# Nanobody variants against fatty acid binding protein 6

The target is fatty acid binding protein 6 from estrildid finches (Estrildidae), a member of a family of small intracellular lipid carriers. The site spans helices, strands and connecting loops, and mixes hydrophobic side chains with polar and charged ones.

Target sequence: MAFSGKYEFEGDENYDAFVQKIGLPSDKVEMGRNCKIVTEVVQNGNDFTWTQHFPGGRTTTNTFTVGKEADMETMGGKKFKATVKMEDGKLVADFPNYRHTAEICGGKLVEISTSSGVVYKRTSKKIA

Starting binder, a 112-residue nanobody: EVQLVESGGGLVQAGGSLRLSCVASGIELSYLALAWYRQPPGNERDWVATILEFREFYADSVKGRFTVSRDNAKNTLYLQMNSLEPEDTATYYCWDPLNNIWGQGTLVTVSS

This is the structural model for those sequences.
């Protein structure tokens, strides 16, 4: 149950380098800055329910089991498949030229996105 | 050779639909971010849509009419274009910013 909780975005690192790398227009850069996502995690053994609450009221829920391919959905409702692994206490999703990890560090949810030498980090404090 | 190749362009009447494809060869499309741009005749290249891991962004002029998506098994990025208007006439390009490669473009012409 190490991941279970409700987490609220409190800060990030390398946002400017990240958005420059992905090529967002300047108006969308500011729209996404300090995006206050609330992440609710329910962990039961290797089974996870991962719910993200976005500003404006949109909610996305994904269910996965560590080590098993899962059907997942973006905020915009687009379907994709991913396998989430557990490595050294971290949830890890590997894609071509992209790696996403999530871990609990000091009671906070820390998510790291790595691609082509750019490391983007988001930290969310536990609120429940 | 690493390249992105768009297809699916053509001539369509206003109100019609087209689906553009962007197929990568020699490299796998980036998972973090992919984008569509368009260049209207005689104008600069304009941003159309970006698909991220968990969110899509659209230019205001296409919001509600265009949908970006991807099929990782086919190494392909898509742009579904509905309710096309003459103002959508342009050469459409896919962009993989993390691999720093552009496609060659596919022409879309929307007649009134």
């Amino acid at each position: 149950m190490a991941f279970s909780g409700k987490y609220e975005f409190e800060g990030d690192e390398n946002y400017d380098a990240f958005v420059q790398k992905i090529g967002l227009p300047s108006d969308k850069v500011e729209m996404g800055r300090n995006c206050k996502i609330v992440t609710e995690v329910v962990q039961n053994g290797n089974d996870f329910t991962w719910t993200q609450h976005f500003p404006g009221g949109r909610t996305t829920t994904n269910t996965f089991t560590v080590g098993k391919e899962a059907d997942m959905e973006t905020m915009g409702g687009k379907k994709f498949k991913a396998t989430v692994k557990m490595e050294d206490g971290k949830l890890v999703a590997d894609f071509p030229n992209y790696r996403h990890t999530a871990e609990i560090c000091g009671g906070k949810l820390v998510e790291i996105s790595t691609s082509s030498g750019v490391v983007y980090k988001r930290t969310s404090k536990k609120i429940a | 050779e690493v390249q992105l190749v768009e297809s699916g362009g053509g001539l369509v009447q206003a109100g019609g639909s087209l689906r553009l494809s962007c197929v990568a060869s020699g490299i796998e499309l980036s998972y973090l971010a992919l984008a569509w741009y368009r260049q209207p005749p005689g104008n600069e290249r304009d941003w159309v849509a970006t698909i991220l891991e968990f969110r899509e962004f659209y230019a205001d002029s296409v919001k509600g009419r265009f949908t970006v998506s991807r099929d990782n098994a086919k190494n392909t990025l898509y742009l579904q274009m509905n309710s096309l208007e003459p103002e959508d006439t342009a050469t459409y390009y896919c962009w993989d910013p993390l691999n720093n490669i552009w496609g060659q473009g596919t022409l879309v012409t929307v007649s009134s």

Numbering is sequential along each chain and follows no antibody scheme. All structures and outcomes are model predictions, untested by experiment. Each variant is built from, and compared with, the best design so far, called the incumbent.

## 1. Position 98

With L to Y at position 98 in CDR3, the predicted grip on the target loosens. The leucine lies against target K21 and S115, and its backbone hydrogen-bonds to S116. The variant cannot be placed reliably, so the tyrosine's contacts are unknown.

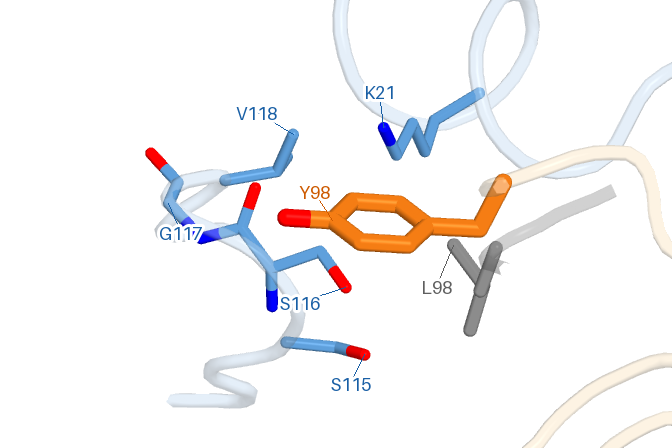
L to Y at position 98, overlaid on the incumbent's pose near target K21, S115 and S116, with the old side chain gray, the new one orange and target residues blue. Only one of the repeated predictions is pictured each time, with dashes for its possible hydrogen bonds; the text counts only contacts that most of the models share.

## 2. Positions 29 and 31

The CDR1 variant with L to I at position 29 and Y to T at position 31 is a weaker predicted binder. Binder L29 only grazes target P96, whereas binder Y31 meets target F95, P96 and Y98. Losing that ring may be the greater cost, but the mutations are not separated and the new geometry is uncertain.

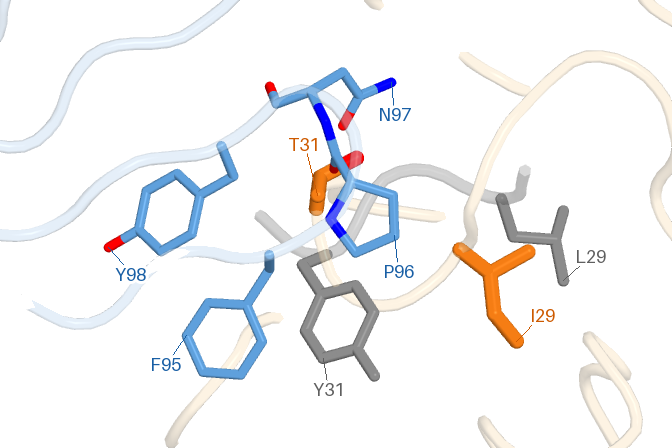
L to I at position 29 and Y to T at position 31, overlaid on the incumbent's pose near target F95, P96 and Y98.

## 3. Positions 33, 53 and 57

Together, A to L at position 33, E to I at position 53 and F to V at position 57 appear detrimental to modelled binding. In the incumbent, A33 of CDR1 touches target I22, while in CDR2, E53 hydrogen-bonds to target Y98 and F57 rests on target L24. Isoleucine cannot make that side-chain bond, though without a dependable structure the cause remains open.

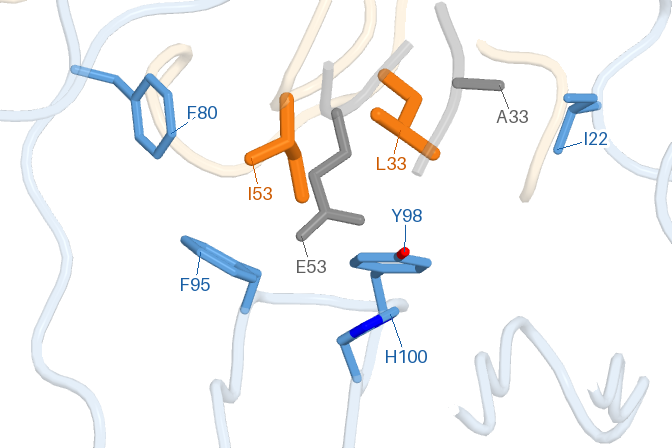
E to I at position 53 and A to L at position 33, with target I22, F80, F95 and Y98.

## 4. Positions 28 and 97

With E to V at position 28 and P to I at position 97 installed, the nanobody is expected to be an inferior binder. Its original CDR1 glutamate contacts target P96, and its CDR3 proline contacts target I22. Removing proline may relax a useful loop shape, but no clear binding mode emerges to confirm this.

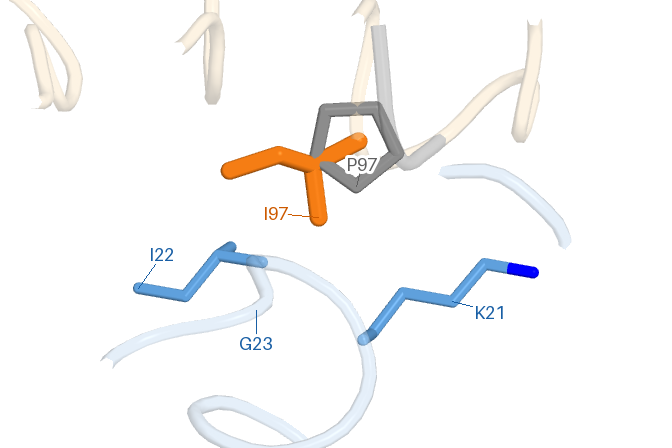
P to I at position 97, overlaid on the incumbent's pose near target K21, I22 and G23.

## 5. Position 97

Judged against the incumbent, P to W at position 97 gives a looser predicted hold. The tryptophan's placement is unresolved. Both replacements tried here are larger and hydrophobic, suggesting that compactness or backbone restraint matters beside target I22.

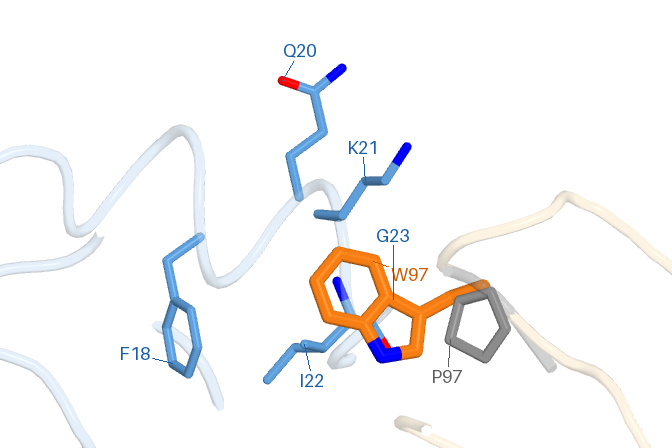
P to W at position 97, overlaid on the incumbent's pose near target F18, K21 and I22.

## 6. Position 52

The model estimates that L to N at position 52 in CDR2 diminishes binding. The leucine sits against target I22. A polar amide plausibly suits this hydrocarbon neighbour less well, although the variant's own contacts are undetermined.

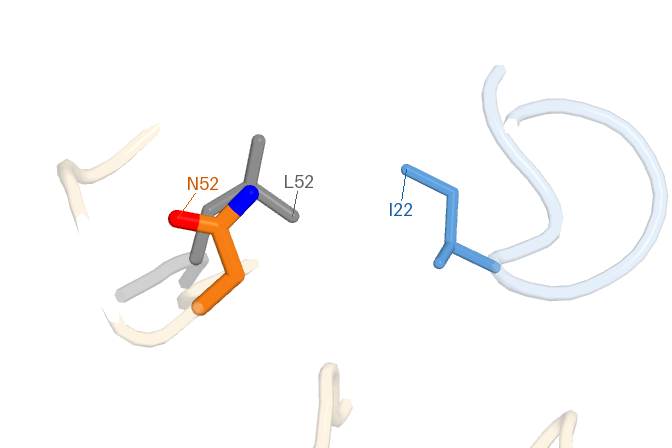
L to N at position 52, overlaid on the incumbent's pose beside target I22.

## 7. Position 52

With L to P at position 52, the computed grip slackens. No trustworthy complex results. Proline has less reach toward target I22 than leucine and restricts the backbone, and either property could contribute.

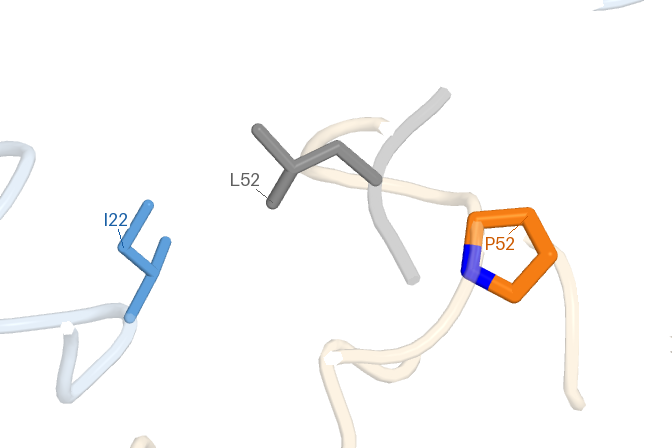
L to P at position 52, overlaid on the incumbent's pose beside target I22.

## 8. Positions 29 and 52

Combining L to Y at position 29 with L to M at position 52 yields a weaker predicted binder. These leucines brush target P96 and contact target I22, respectively, while their replacements cannot be located with confidence. Keeping position 52 hydrophobic is not enough in this pairing, though the tyrosine could be responsible.

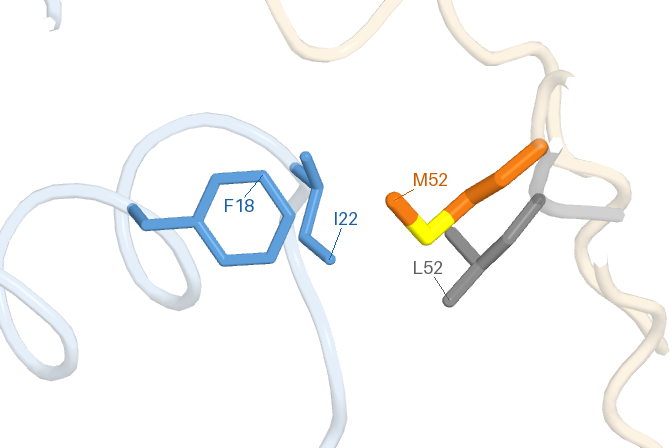
L to M at position 52, overlaid on the incumbent's pose near target F18 and I22.

## 9. Positions 53 and 98

E to L at position 53 with L to R at position 98 appears harmful to predicted binding. The first removes a hydrogen-bonding partner of target Y98, and the second may bring positive charge near target K21. The bound arrangement is unclear, so both explanations are tentative. The starting design remains the incumbent.

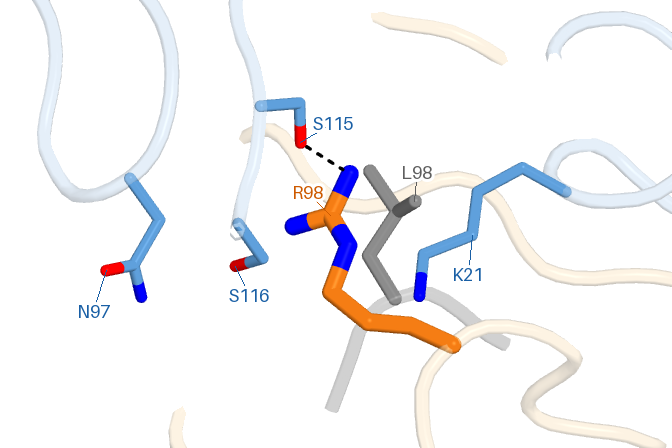
L to R at position 98, with target K21, N97, S115 and S116.

## 10. Positions 31 and 98

With Y to W at position 31 and L to F at position 98 installed, the nanobody is expected to be a superior binder. Binder W31 keeps contact with target F95 and Y98, reaches F80 and forms a backbone-to-backbone hydrogen bond with P96. Binder F98 retains the leucine's contacts, adding target I22 and a backbone hydrogen bond to N97. Elsewhere, binder W47 gains target L24, and binder I51 and E56 engage target K78, the glutamate through a salt bridge.

The larger rings probably cover the hydrophobic surface more fully, though neither can be credited alone. The contrast with variant 1 may reflect tyrosine's hydroxyl or the absence of binder W31 there. Both mutations are carried forward.

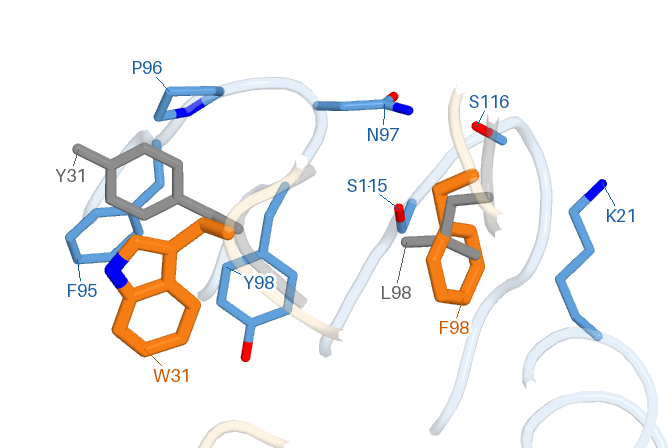
L to F at position 98 and Y to W at position 31, with target K21, F95, P96, Y98 and S115.

## 11. Positions 32, 54 and 58

Against the new incumbent, L to W at position 32, F to W at position 54 and Y to F at position 58 give a firmer predicted hold. Binder W32 preserves contacts with target F18 and Y98 and extends to S113, T114, S115, V118 and Y120. At position 54, a marginal touch on target M75 and G76 becomes packing against target C35, I37 and F54. Position 58, formerly just brushing target K28, now hydrogen-bonds to it through the backbone.

Binder F98 also gains target F18. The broad indole rings may fill previously unused space, but their individual contributions are unknown. All three mutations are kept.

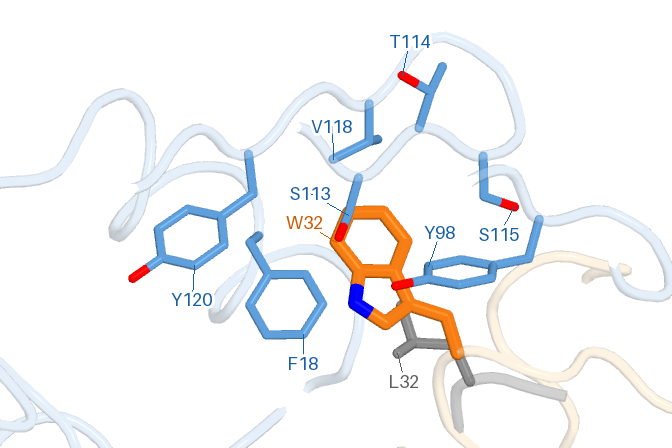
L to W at position 32, with target F18, Y98, S113, S115, V118 and Y120.

## 12. Positions 55, 58 and 98

The model estimates that R to K at position 55, F to Q at position 58 and F to R at position 98 greatly diminish binding. In the incumbent, R55 contacts target M75, the F58 backbone bonds to target K28, and F98 nestles among target F18, K21, I22, S115 and V118. That largely nonpolar setting seems ill suited to arginine, although the variant has no reliable structure.

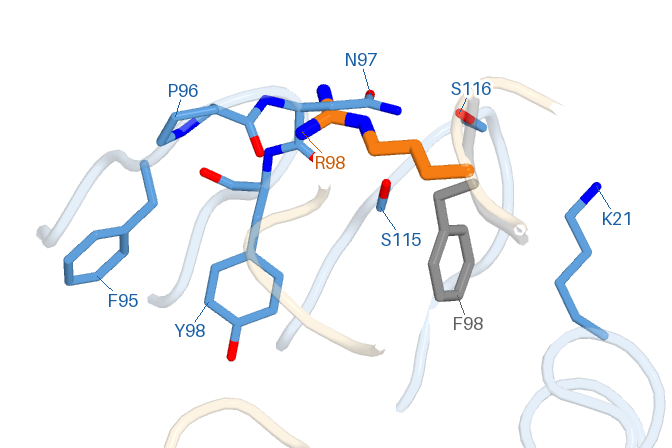
F to R at position 98, overlaid on the incumbent's pose near target K21, N97, S115 and S116.

## 13. Positions 31 and 54

With W to R at position 31 and W to Y at position 54, the predicted grip probably loosens. Binder R31 still lies along target F80, F95 and Y98 but lacks the backbone bond to P96. Binder Y54 keeps target F54 while trading C35 and I37 for M75. Binder F98 also loses its backbone bond to target N97, so poorer anchoring to this loop may be involved. Neither mutation is kept.

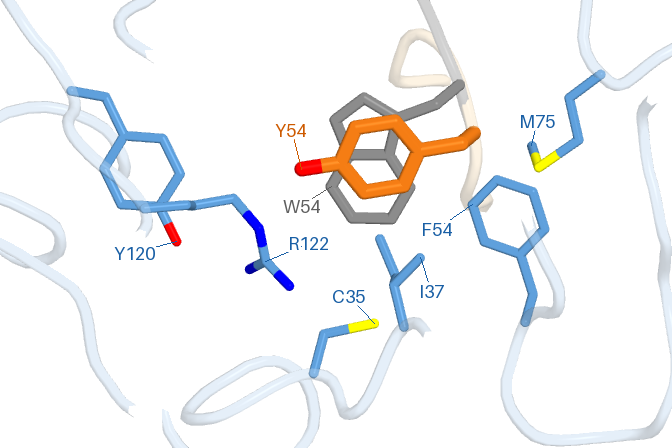
W to Y at position 54, with target C35, I37, F54 and M75.

## 14. Positions 29 and 30

The variant with L to R at position 29 and S to L at position 30 is a far weaker predicted binder. Both original residues only skim the target loop around P96, and their replacements cannot be placed securely. Such light contacts do not explain so large a loss.

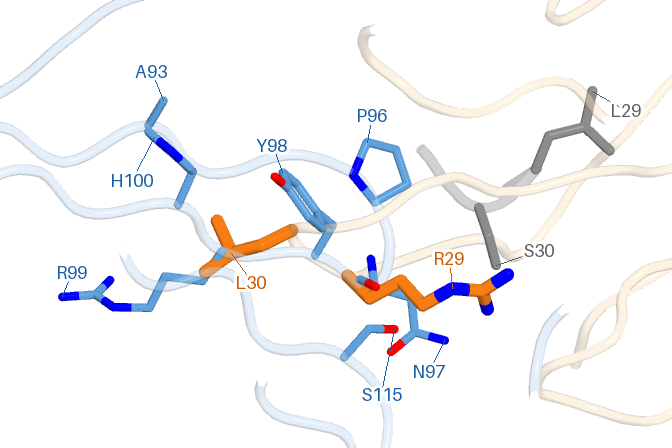
L to R at position 29 and S to L at position 30, overlaid on the incumbent's pose near target P96, N97, Y98 and R99.

## 15. Position 28

E to T at position 28 appears highly beneficial to modelled binding. Threonine, shorter and uncharged, contacts target P96 as glutamate does. Meanwhile, binder E53 exchanges its hydrogen bond to target Y98 for a backbone bond to target T74.

A neutral residue may suit the nonpolar proline ring better, but the contacts do not account for the size of the gain. Valine, similar in shape, may have been masked in variant 4 by its companion mutation. The threonine is carried forward.

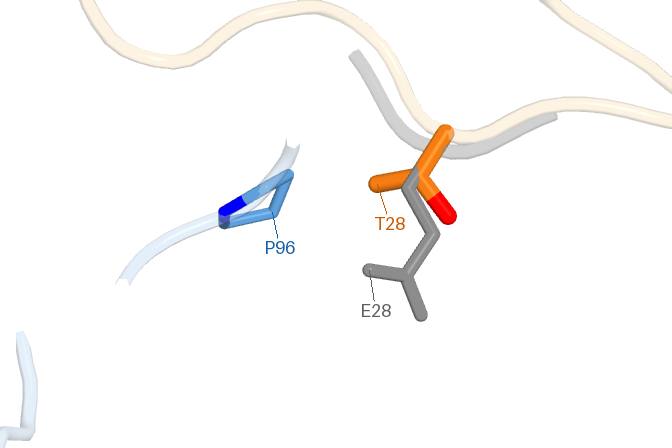
E to T at position 28, beside target P96.

## 16. Positions 30, 55 and 98

With S to I at position 30, R to K at position 55 and F to M at position 98, the nanobody is expected to be a far inferior binder. Positions 30 and 55, previously peripheral, now engage the target, with I30 on target F80 and F95 and K55 on target M31. However, the binder shifts, its W31 losing those same two rings and its T28 losing target P96.

Binder M98 also gives up target I22, S115, V118 and the bond to N97. The new contacts seem to come at the expense of more valuable ones.

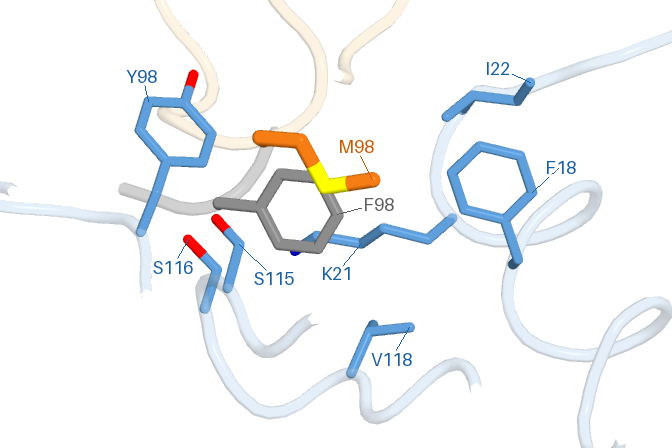
F to M at position 98, with target F18, K21, I22, S115 and V118.

## 17. Positions 31 and 54

Relative to the incumbent, W to Y at both positions 31 and 54 gives a looser computed hold. Binder Y31 retains target F95, Y98 and the backbone bond to P96 but no longer reaches F80. Position 54 moves from target M75, its partner in the current incumbent, to target F54. Binder E53 regains its bond to target Y98, which apparently does not offset the smaller rings.

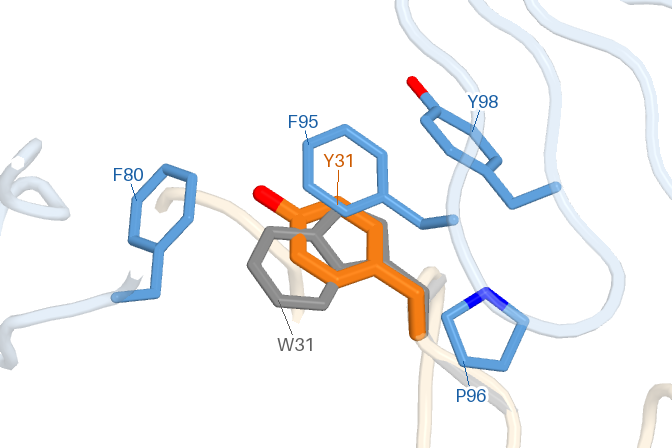
W to Y at position 31, with target F80, F95, P96 and Y98.

## Final design and target preferences

The best design is variant 15, predicted to bind far better than the start. It carries the new residues T28, W31, W32, W54, F58 and F98.

Final sequence: EVQLVESGGGLVQAGGSLRLSCVASGITLSWWALAWYRQPPGNERDWVATILEWREFFADSVKGRFTVSRDNAKNTLYLQMNSLEPEDTATYYCWDPFNNIWGQGTLVTVSS

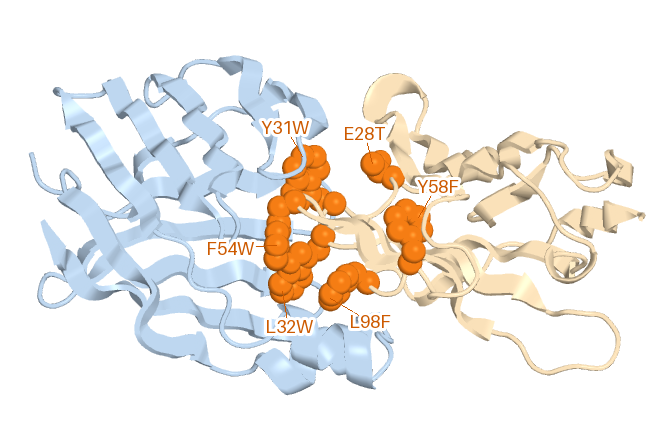
The final complex, with the target pale blue, the binder pale orange and side chains that differ from the start as orange spheres.

The predictions favor large aromatic side chains at the core of the interface. Binder W31 meets target F80, F95 and Y98; W32 spans target F18 to Y120; W54 rests on target M75; and F98 lies among target F18, I22 and V118. These arrive in groups, so their separate worth is unknown. Only the small, neutral T28 has an isolated benefit.

Around this core, the modelled complex retains hydrophobic cover on target I22 and L24, backbone hydrogen bonds to target K28, T74, P96, N97 and S116, and salt bridges from binder E56 and D60 to target K78 and K28, respectively.

The predictions favor keeping binder L52 and P97, and avoiding tyrosine at position 98. Less directly, combined mutations argue against arginine or methionine at 98, smaller rings at 31 and 54, and bulkier residues at 29 and 30.